The target was a response regulator transcription factor from Sedimenticola, possibly a single domain of it.

Target sequence: MPKFLVADDHPLFREALRQVIEEYFEDVEIIEVSTLDEAVQRASEDFDLDLILLDLRMPGSEGFSGLVSIRNAAPTIPVAIVSASEDPDAIRRGLTCGAFGFITKSSPKARIAEAIETVLAGGTYVPDELENAQLTTGPRSTLDHEFQKKFALLTPAELSVLQHLTEGKPNKIIACELDIKESTVKAHISSVLRKLGVNSRTQAVLAAQKLGNVE

Starting binder sequence: MEEIEEFIREIVDFAISKKGVNYFLVFLFLKAFIQRLGLSRKEQSRAVRFAQRLLKRYERREREERR

This is the structural model for those sequences.
Amino acid sequence: MPKFLVADDHPLFREALRQVIEEYFEDVEIIEVSTLDEAVQRASEDFDLDLILLDLRMPGSEGFSGLVSIRNAAPTIPVAIVSASEDPDAIRRGLTCGAFGFITKSSPKARIAEAIETVLAGGTYVPDELENAQLTTGPRSTLDHEFQKKFALLTPAELSVLQHLTEGKPNKIIACELDIKESTVKAHISSVLRKLGVNSRTQAVLAAQKLGNVE
Amino acid sequence: MEEIEEFIREIVDFAISKKGVNYFLVFLFLKAFIQRLGLSRKEQSRAVRFAQRLLKRYERREREERR
Repeated sequence: MPKFLVADDHPLFREALRQVIEEYFEDVEIIEVSTLDEAVQRASEDFDLDLILLDLRMPGSEGFSGLVSIRNAAPTIPVAIVSASEDPDAIRRGLTCGAFGFITKSSPKARIAEAIETVLAGGTYVPDELENAQLTTGPRSTLDHEFQKKFALLTPAELSVLQHLTEGKPNKIIACELDIKESTVKAHISSVLRKLGVNSRTQAVLAAQKLGNVE
Repeated sequence: MEEIEEFIREIVDFAISKKGVNYFLVFLFLKAFIQRLGLSRKEQSRAVRFAQRLLKRYERREREERR
């Protein structure tokens, strides 16, 4: 049974979100909070949350620091931003800070439901405002683009190891089939995670520009 | 689905064997991996939820075992 946290201090919009969720999803438990501190507390304590719908403009929140706080407290719960802003730069920054969706408050009910479904399925929801701007100036999903670039850094050997893992083969068998040591297979897996994560452009951006104030 | 969940568990088990696990980044990797598999939307949601729950269990267990 899905459980959503709605963090927004505007009662009318919270009610509108509740109506969308109840109309388009069955048996969803909805938890509502109206301050960032409450949102962070619930996110860190409630391991059954499937989604956080976060308004950046509530008590205790400045810019994207609220998103960073939630992400740090509950790194495995997807967060979709809900905002009155239609500014493409704000949307882009929210996605760069780790939001898995950006929902404008003016969106029709069906679009809000689509956004929620997309995020729950592991996708990233980008609103029409940013999508239209991308069509005039560049490729779609510009912010997912950074993670796609990281996948492009994988060598054929790293992809081969990943492919063998999807076939259910243990590291020892992979090592045998690729004619390499098991320690080399483990190093390839470690390199895949490193290229996609730790010593990457993403870490540098997050540490230098976003986390300096939160720490 | 059982094969996909088994592979997700192998990735998580490997990541957990490293010191200083960044659970957010592992989750991002798993989400991107799941999207590549050509699954239906419902199957994708199931796999994402499985990955989410598994990572959260390990994160919580790690915190409880800290000295």

All structures and binding changes described here were predicted by a computational model, and none was observed experimentally.

## Variant 1: E10R

Predicted affinity following E10R was essentially unchanged. Position 10 lay in the binder's first helix, where neither glutamate nor arginine made lasting contact with the target, which probably explained the tolerance of a charge reversal. The starting sequence remained the working design.

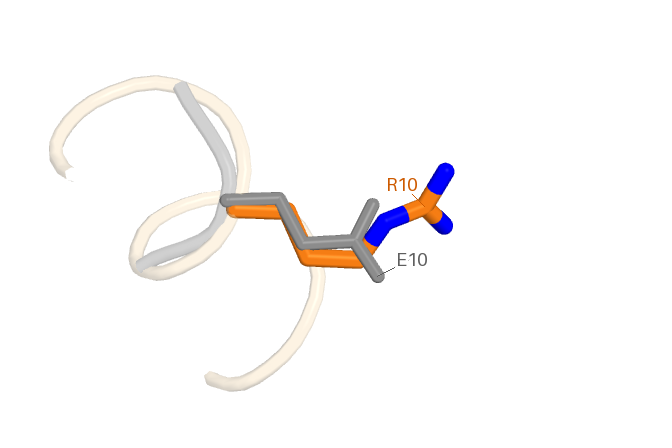
E10R, with the old binder laid onto the new pose, the old side chain gray and the new one orange; target residues, blue in the close-ups, are too distant to appear here. Throughout, dashed lines are the polar contacts of just the one model drawn; the discussion ignores those that don't recur across predictions.

## Variant 2: S45I and E59L

The S45I/E59L variant gained a great deal of predicted affinity. Both changes lay in helix 3. S45 had only grazed target L120 and A121, whereas the larger isoleucine rested against them. L59 kept the glutamate's contact with target P75, placing a hydrocarbon side chain against the proline ring. Binder R63 also gained a hydrogen bond to the backbone of target N72. A better match to nonpolar surface plausibly helped, although neither change was tested alone. This variant became the working design.

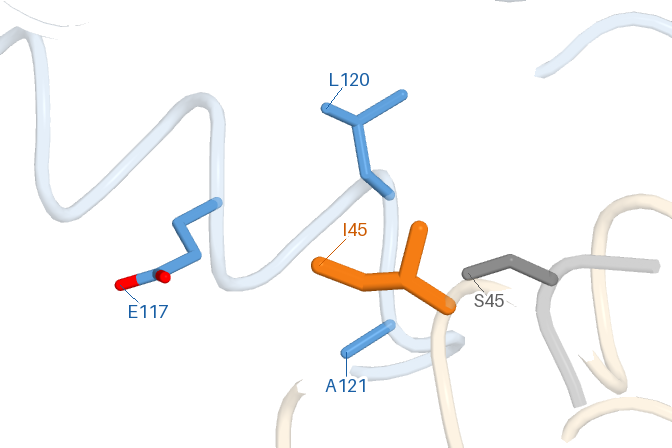
S45I, with target E117, L120 and A121.

## Variant 3: K19D and R49I

The K19D/R49I variant was expected to lose affinity for the target. In helix 3, R49 had formed a salt bridge with target D50 and a hydrogen bond to the backbone of target M1. Isoleucine still touched D50 but could make neither bond. In a binder loop, K19 had lightly brushed target E167 and K169, while aspartate had no lasting partner. The binder also shifted position. Losing the arginine's charge pairing was a likely, but not isolated, cause. Neither change was kept.

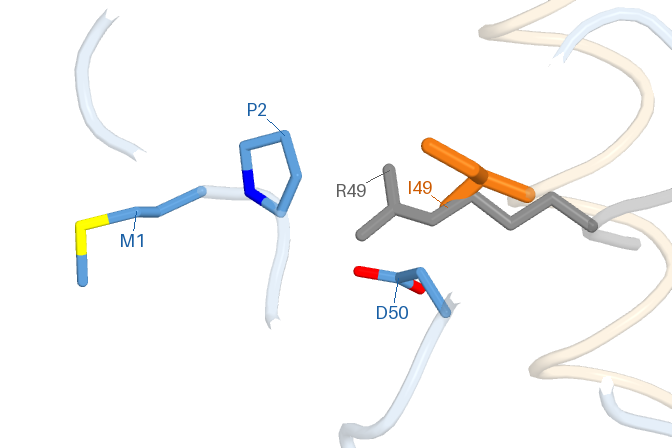
R49I, with target M1, P2 and D50.

## Variant 4: Q35Y and L55M

With Q35Y and L55M, the binder was predicted to perform like the working design. In helix 2, tyrosine gave up the glutamine's hydrogen bond to the backbone of target A121 but lay across A121, G122 and G123. Glycines leave the backbone accessible to a flat ring, so broader contact may have offset the lost bond. In helix 3, methionine met target T76 as leucine had. The working design was retained.

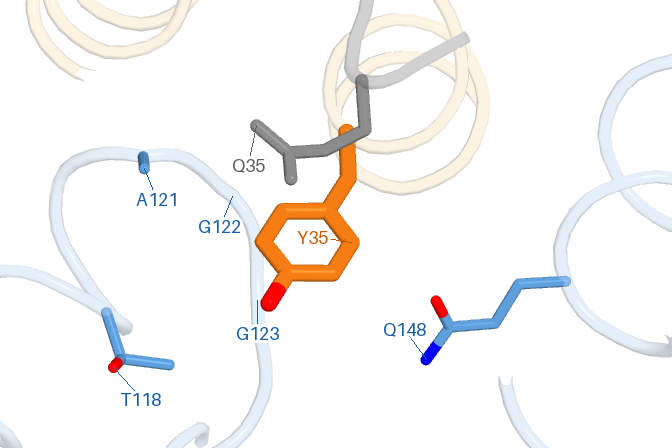
Q35Y, with target T118, A121, G122, G123 and Q148.

## Variant 5: F24W, V26Q, R41S and Q44I

Predicted affinity following F24W, V26Q, R41S and Q44I was far lower, and the model could not place the binder reliably. In helix 2, F24 had nestled among target residues including R71, P75 and F100, while V26 had been peripheral. In helix 3, R41 had paired with target E117, and Q44 had touched target A121. Tryptophan may have crowded the phenylalanine's site, and serine could not replace the salt bridge, but no dependable structure was available to check either explanation. The variant was discarded.

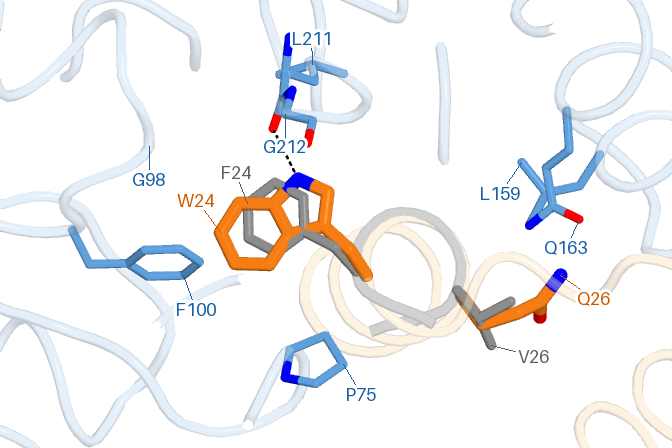
F24W and V26Q, with target residues including P75, G98, F100, Q163 and L211.

## Variant 6: F27L and R41Q

The F27L/R41Q variant lost predicted affinity. In helix 2, leucine preserved the phenylalanine's contacts with target T76 and F100 but no longer reached P78. In helix 3, the neutral glutamine lost the arginine's salt bridge to target E117 and only skimmed E117 and A121. Either loss could have contributed, and the changes were not kept.

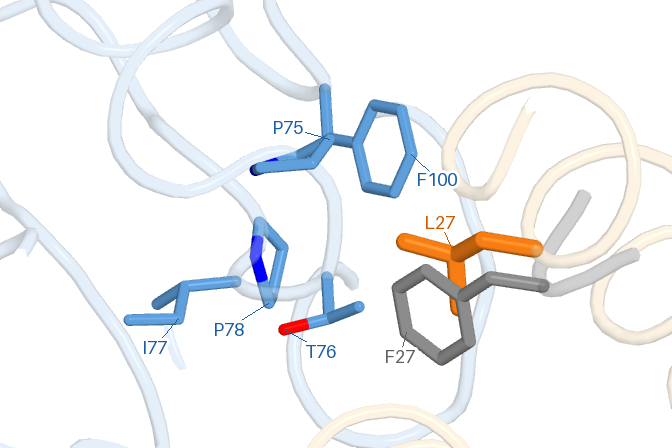
F27L, with target P75, T76, I77, P78 and F100.

## Variant 7: K31R

The K31R variant was expected to gain substantially in affinity for the target. Both side chains extended from helix 2 to lie against target F100 and G122. Lysine had hydrogen-bonded to target T124 and the backbone of G122, whereas arginine bonded to the backbone of V119 and G123. Its longer reach and flat guanidinium group, with several hydrogen-bond donors, probably suited these backbone carbonyls better. As the only change, K31R accounted for the gain, and it entered the working design.

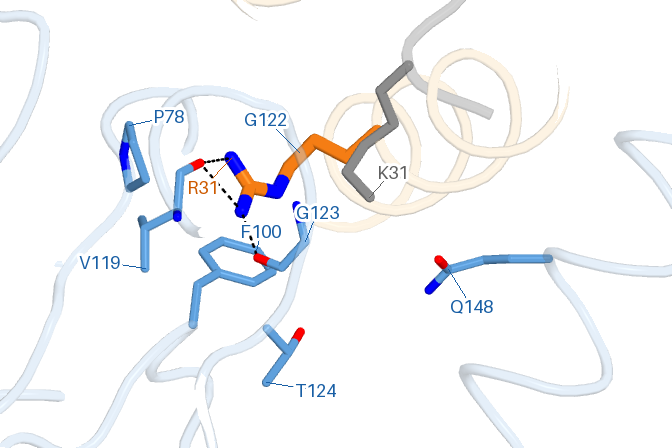
K31R, with target residues including F100, V119, G122, G123 and T124.

## Variant 8: I45T and K56E

With I45T and K56E, both in helix 3, the binder was computed to perform about as well as the working design. The smaller threonine kept contact with target L120 but lost A121. Glutamate stayed against target F47, but lost the lysine's contact with I77 and its hydrogen bonds to the backbone of target F47 and L49. The pose also moved. The contacts did not explain the absence of a penalty, but neither original side chain appeared indispensable. The working design was unchanged.

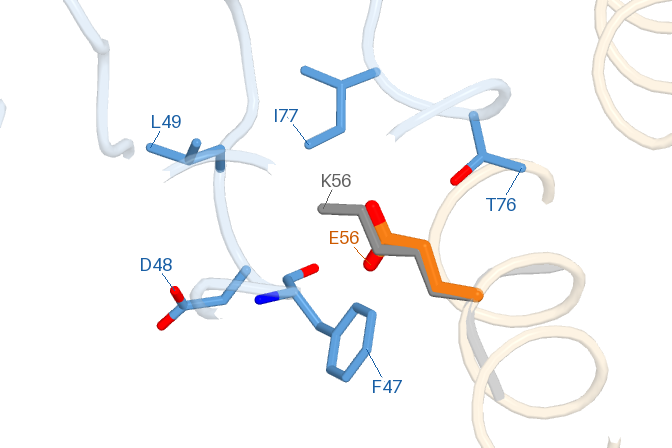
K56E, with the old binder laid onto the new pose and target F47, D48, L49, T76 and I77 shown.

## Variant 9: F7L and Q35E

Predicted affinity following F7L and Q35E was lower. Position 7, in helix 1, went from no stable contact to a glancing one with target P156. In helix 2, glutamate lost the glutamine's hydrogen bond to the backbone of target A121 and made only faint contact with G122 and G123. Tyrosine had also lacked that bond, so the trouble may have been a negative charge near backbone carbonyls, with no compensating contact. An effect of F7L on the binder's fold could not be excluded. Both changes were dropped.

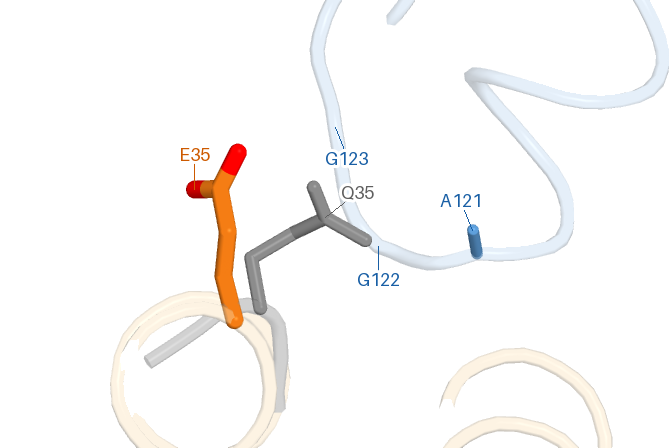
Q35E, with target A121, G122 and G123.

## Variant 10: L25E, A32V, R53A and L55K

The L25E/A32V/R53A/L55K variant lost much of its predicted affinity. In helix 3, R53 had formed a salt bridge with target D50 and hydrogen bonds to the backbone of target F47 and D48, all of which alanine removed. K55 still met target T76, but introduced a charge where leucine and methionine had been tolerated. Positions 25 and 32, in helix 2, had at most marginal contacts before and after.

The binder shifted, its L59 leaving target P75 and its R63 releasing the backbone of target N72 and A73. Weaker anchoring of helix 3 was a plausible explanation, though no single change could be blamed. The variant was set aside.

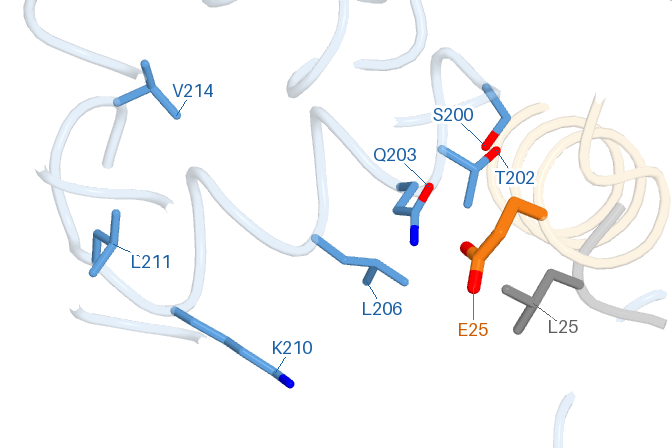
L25E, with target residues including T202, Q203, L206 and L211.

## Variant 11: N22D, Y23F, L28R and K56A

The N22D/Y23F/L28R/K56A variant was expected to gain affinity for the target. In helix 2, F23 lacked the tyrosine's hydroxyl and touched target T76 as well as P75. R28 stayed against target F100, an aromatic partner that can suit arginine, but lost the leucine's contact with Q148. The loop residue at binder position 22 went from slight contact to nothing persistent.

In helix 3, alanine gave up the lysine's backbone hydrogen bonds but still touched target F47, which binder L59 also reached in the shifted pose. Closer nonpolar contact around target F47, P75 and T76 may have helped, but the contributions could not be separated. All four changes joined the working design.

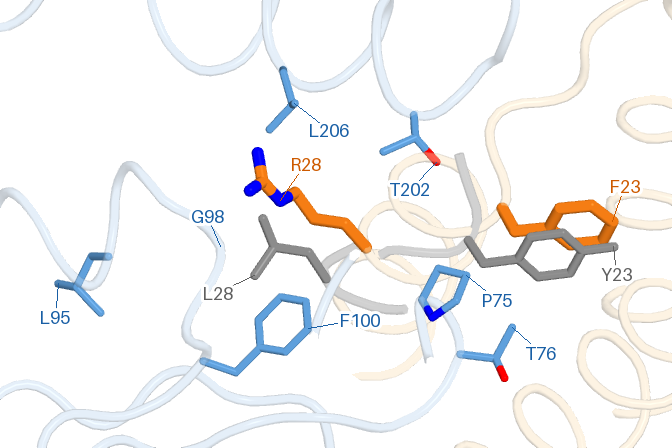
L28R and Y23F, with target residues including P75, T76, G98 and F100.

## Variant 12: V48Y

With V48Y, the binder was predicted to underperform the working design. Valine in helix 3 had sat against target A121, and tyrosine additionally reached L120 and G122. However, the pose shifted and binder R41 lost its salt bridge to target E117. The ring was probably too bulky for this site, enlarging the local contact at the expense of a neighboring charge pair. V48 was retained.

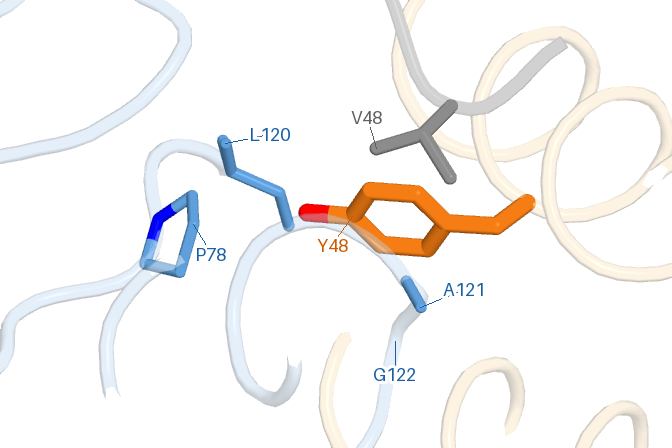
V48Y, with target P78, L120, A121 and G122.

## Variant 13: F27L and R53K

Predicted affinity following F27L and R53K was about the same. In helix 2, leucine kept contact with target T76 but lost I77, P78 and F100. In helix 3, lysine preserved the salt bridge to target D50 and the hydrogen bond to the backbone of target D48, though not the salt bridge to D48. Retaining a positive charge apparently sufficed here. The tolerance of F27L also pointed to R41Q as the likelier cause of the loss in variant 6, although the backgrounds differed. Neither change was adopted.

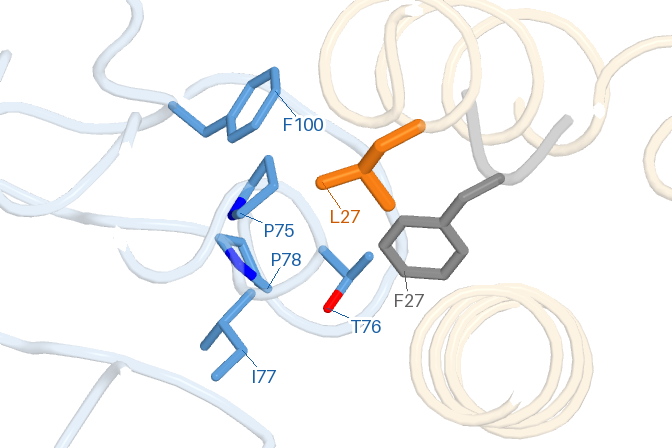
F27L, with target P75, T76, I77, P78 and F100.

## Variant 14: Q44A

The Q44A variant kept its predicted affinity. Alanine in helix 3 touched target A121 just as glutamine had, suggesting that the longer side chain and its amide added little. The working design stayed as it was.

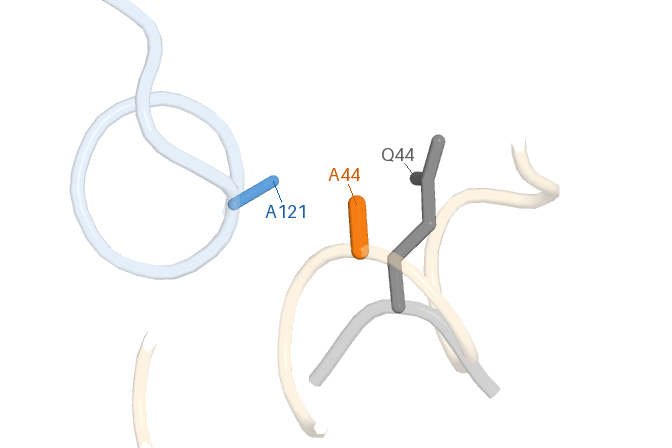
Q44A, with target A121.

## Variant 15: F14L, F24M, F33L and Q44F

The F14L/F24M/F33L/Q44F variant was expected to lose much of its affinity for the target, and no trustworthy binding arrangement emerged. In helix 2, F24 had contacted target R71, P75, G98 and F100, and F33 had touched target G168. F14, in helix 1, had no lasting target contact but may have supported the fold. Q44F added bulk to helix 3 beside target A121.

Both variants that could not be placed had replaced F24 and put a large hydrophobic residue at position 44. Either feature could have been responsible, as could the accompanying changes. This variant was not carried forward.

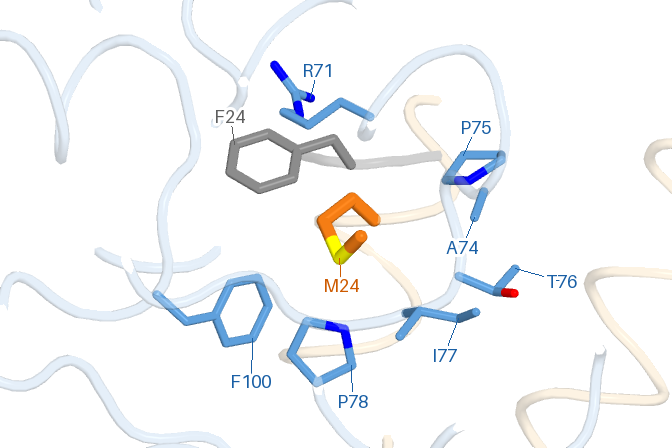
F24M, with target residues including R71, P75, T76, P78 and F100.

## Final design

The best design overall was variant 11, which differed from the start by N22D, Y23F, L28R, K31R, S45I, K56A and E59L. Its predicted binding was far better than that of the starting binder, and its interface was modelled with confidence.

Final binder sequence: MEEIEEFIREIVDFAISKKGVDFFLVFRFLRAFIQRLGLSRKEQIRAVRFAQRLLARYLRREREERR

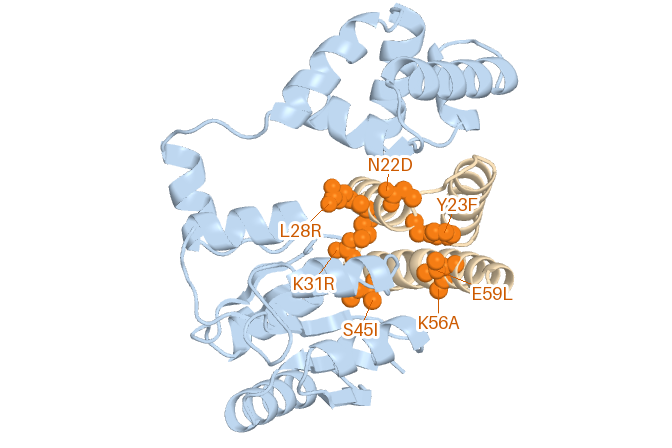
The whole final complex, with the target pale blue, the binder pale orange and the side chains that differ from the start as orange spheres.

## What the predictions favor

Helices 2 and 3 of the binder carried the interface. The predictions favored nonpolar side chains over the target surface formed by F47, P75 to P78 and F100, supplied by binder F23, F24, F27, L55 and L59. F24 appeared safest left alone, although it was never changed singly. Leucine at 27 and methionine at 55 were each tolerated in one combination, and position 56 did not need lysine.

The clearest preference was for arginine over lysine at binder position 31, bonding to the backbone of target V119 and G123. Near target L120 to G123, the favored binder residues were modest in size: valine at 48, isoleucine or threonine at 45, and glutamine or alanine at 44. Position 35 accepted glutamine or tyrosine.

The predictions also favored positive charges opposite the target's acidic residues, with binder R41 facing E117, R49 facing D50, and arginine or lysine at 53 facing D48 and D50. Every variant that removed one of these charges fared worse, though always alongside other changes. The results argued for avoiding such removals, a bulky ring at binder position 48 and, less certainly, an acid at 35, a lysine at 55 or a large hydrophobic residue at 44.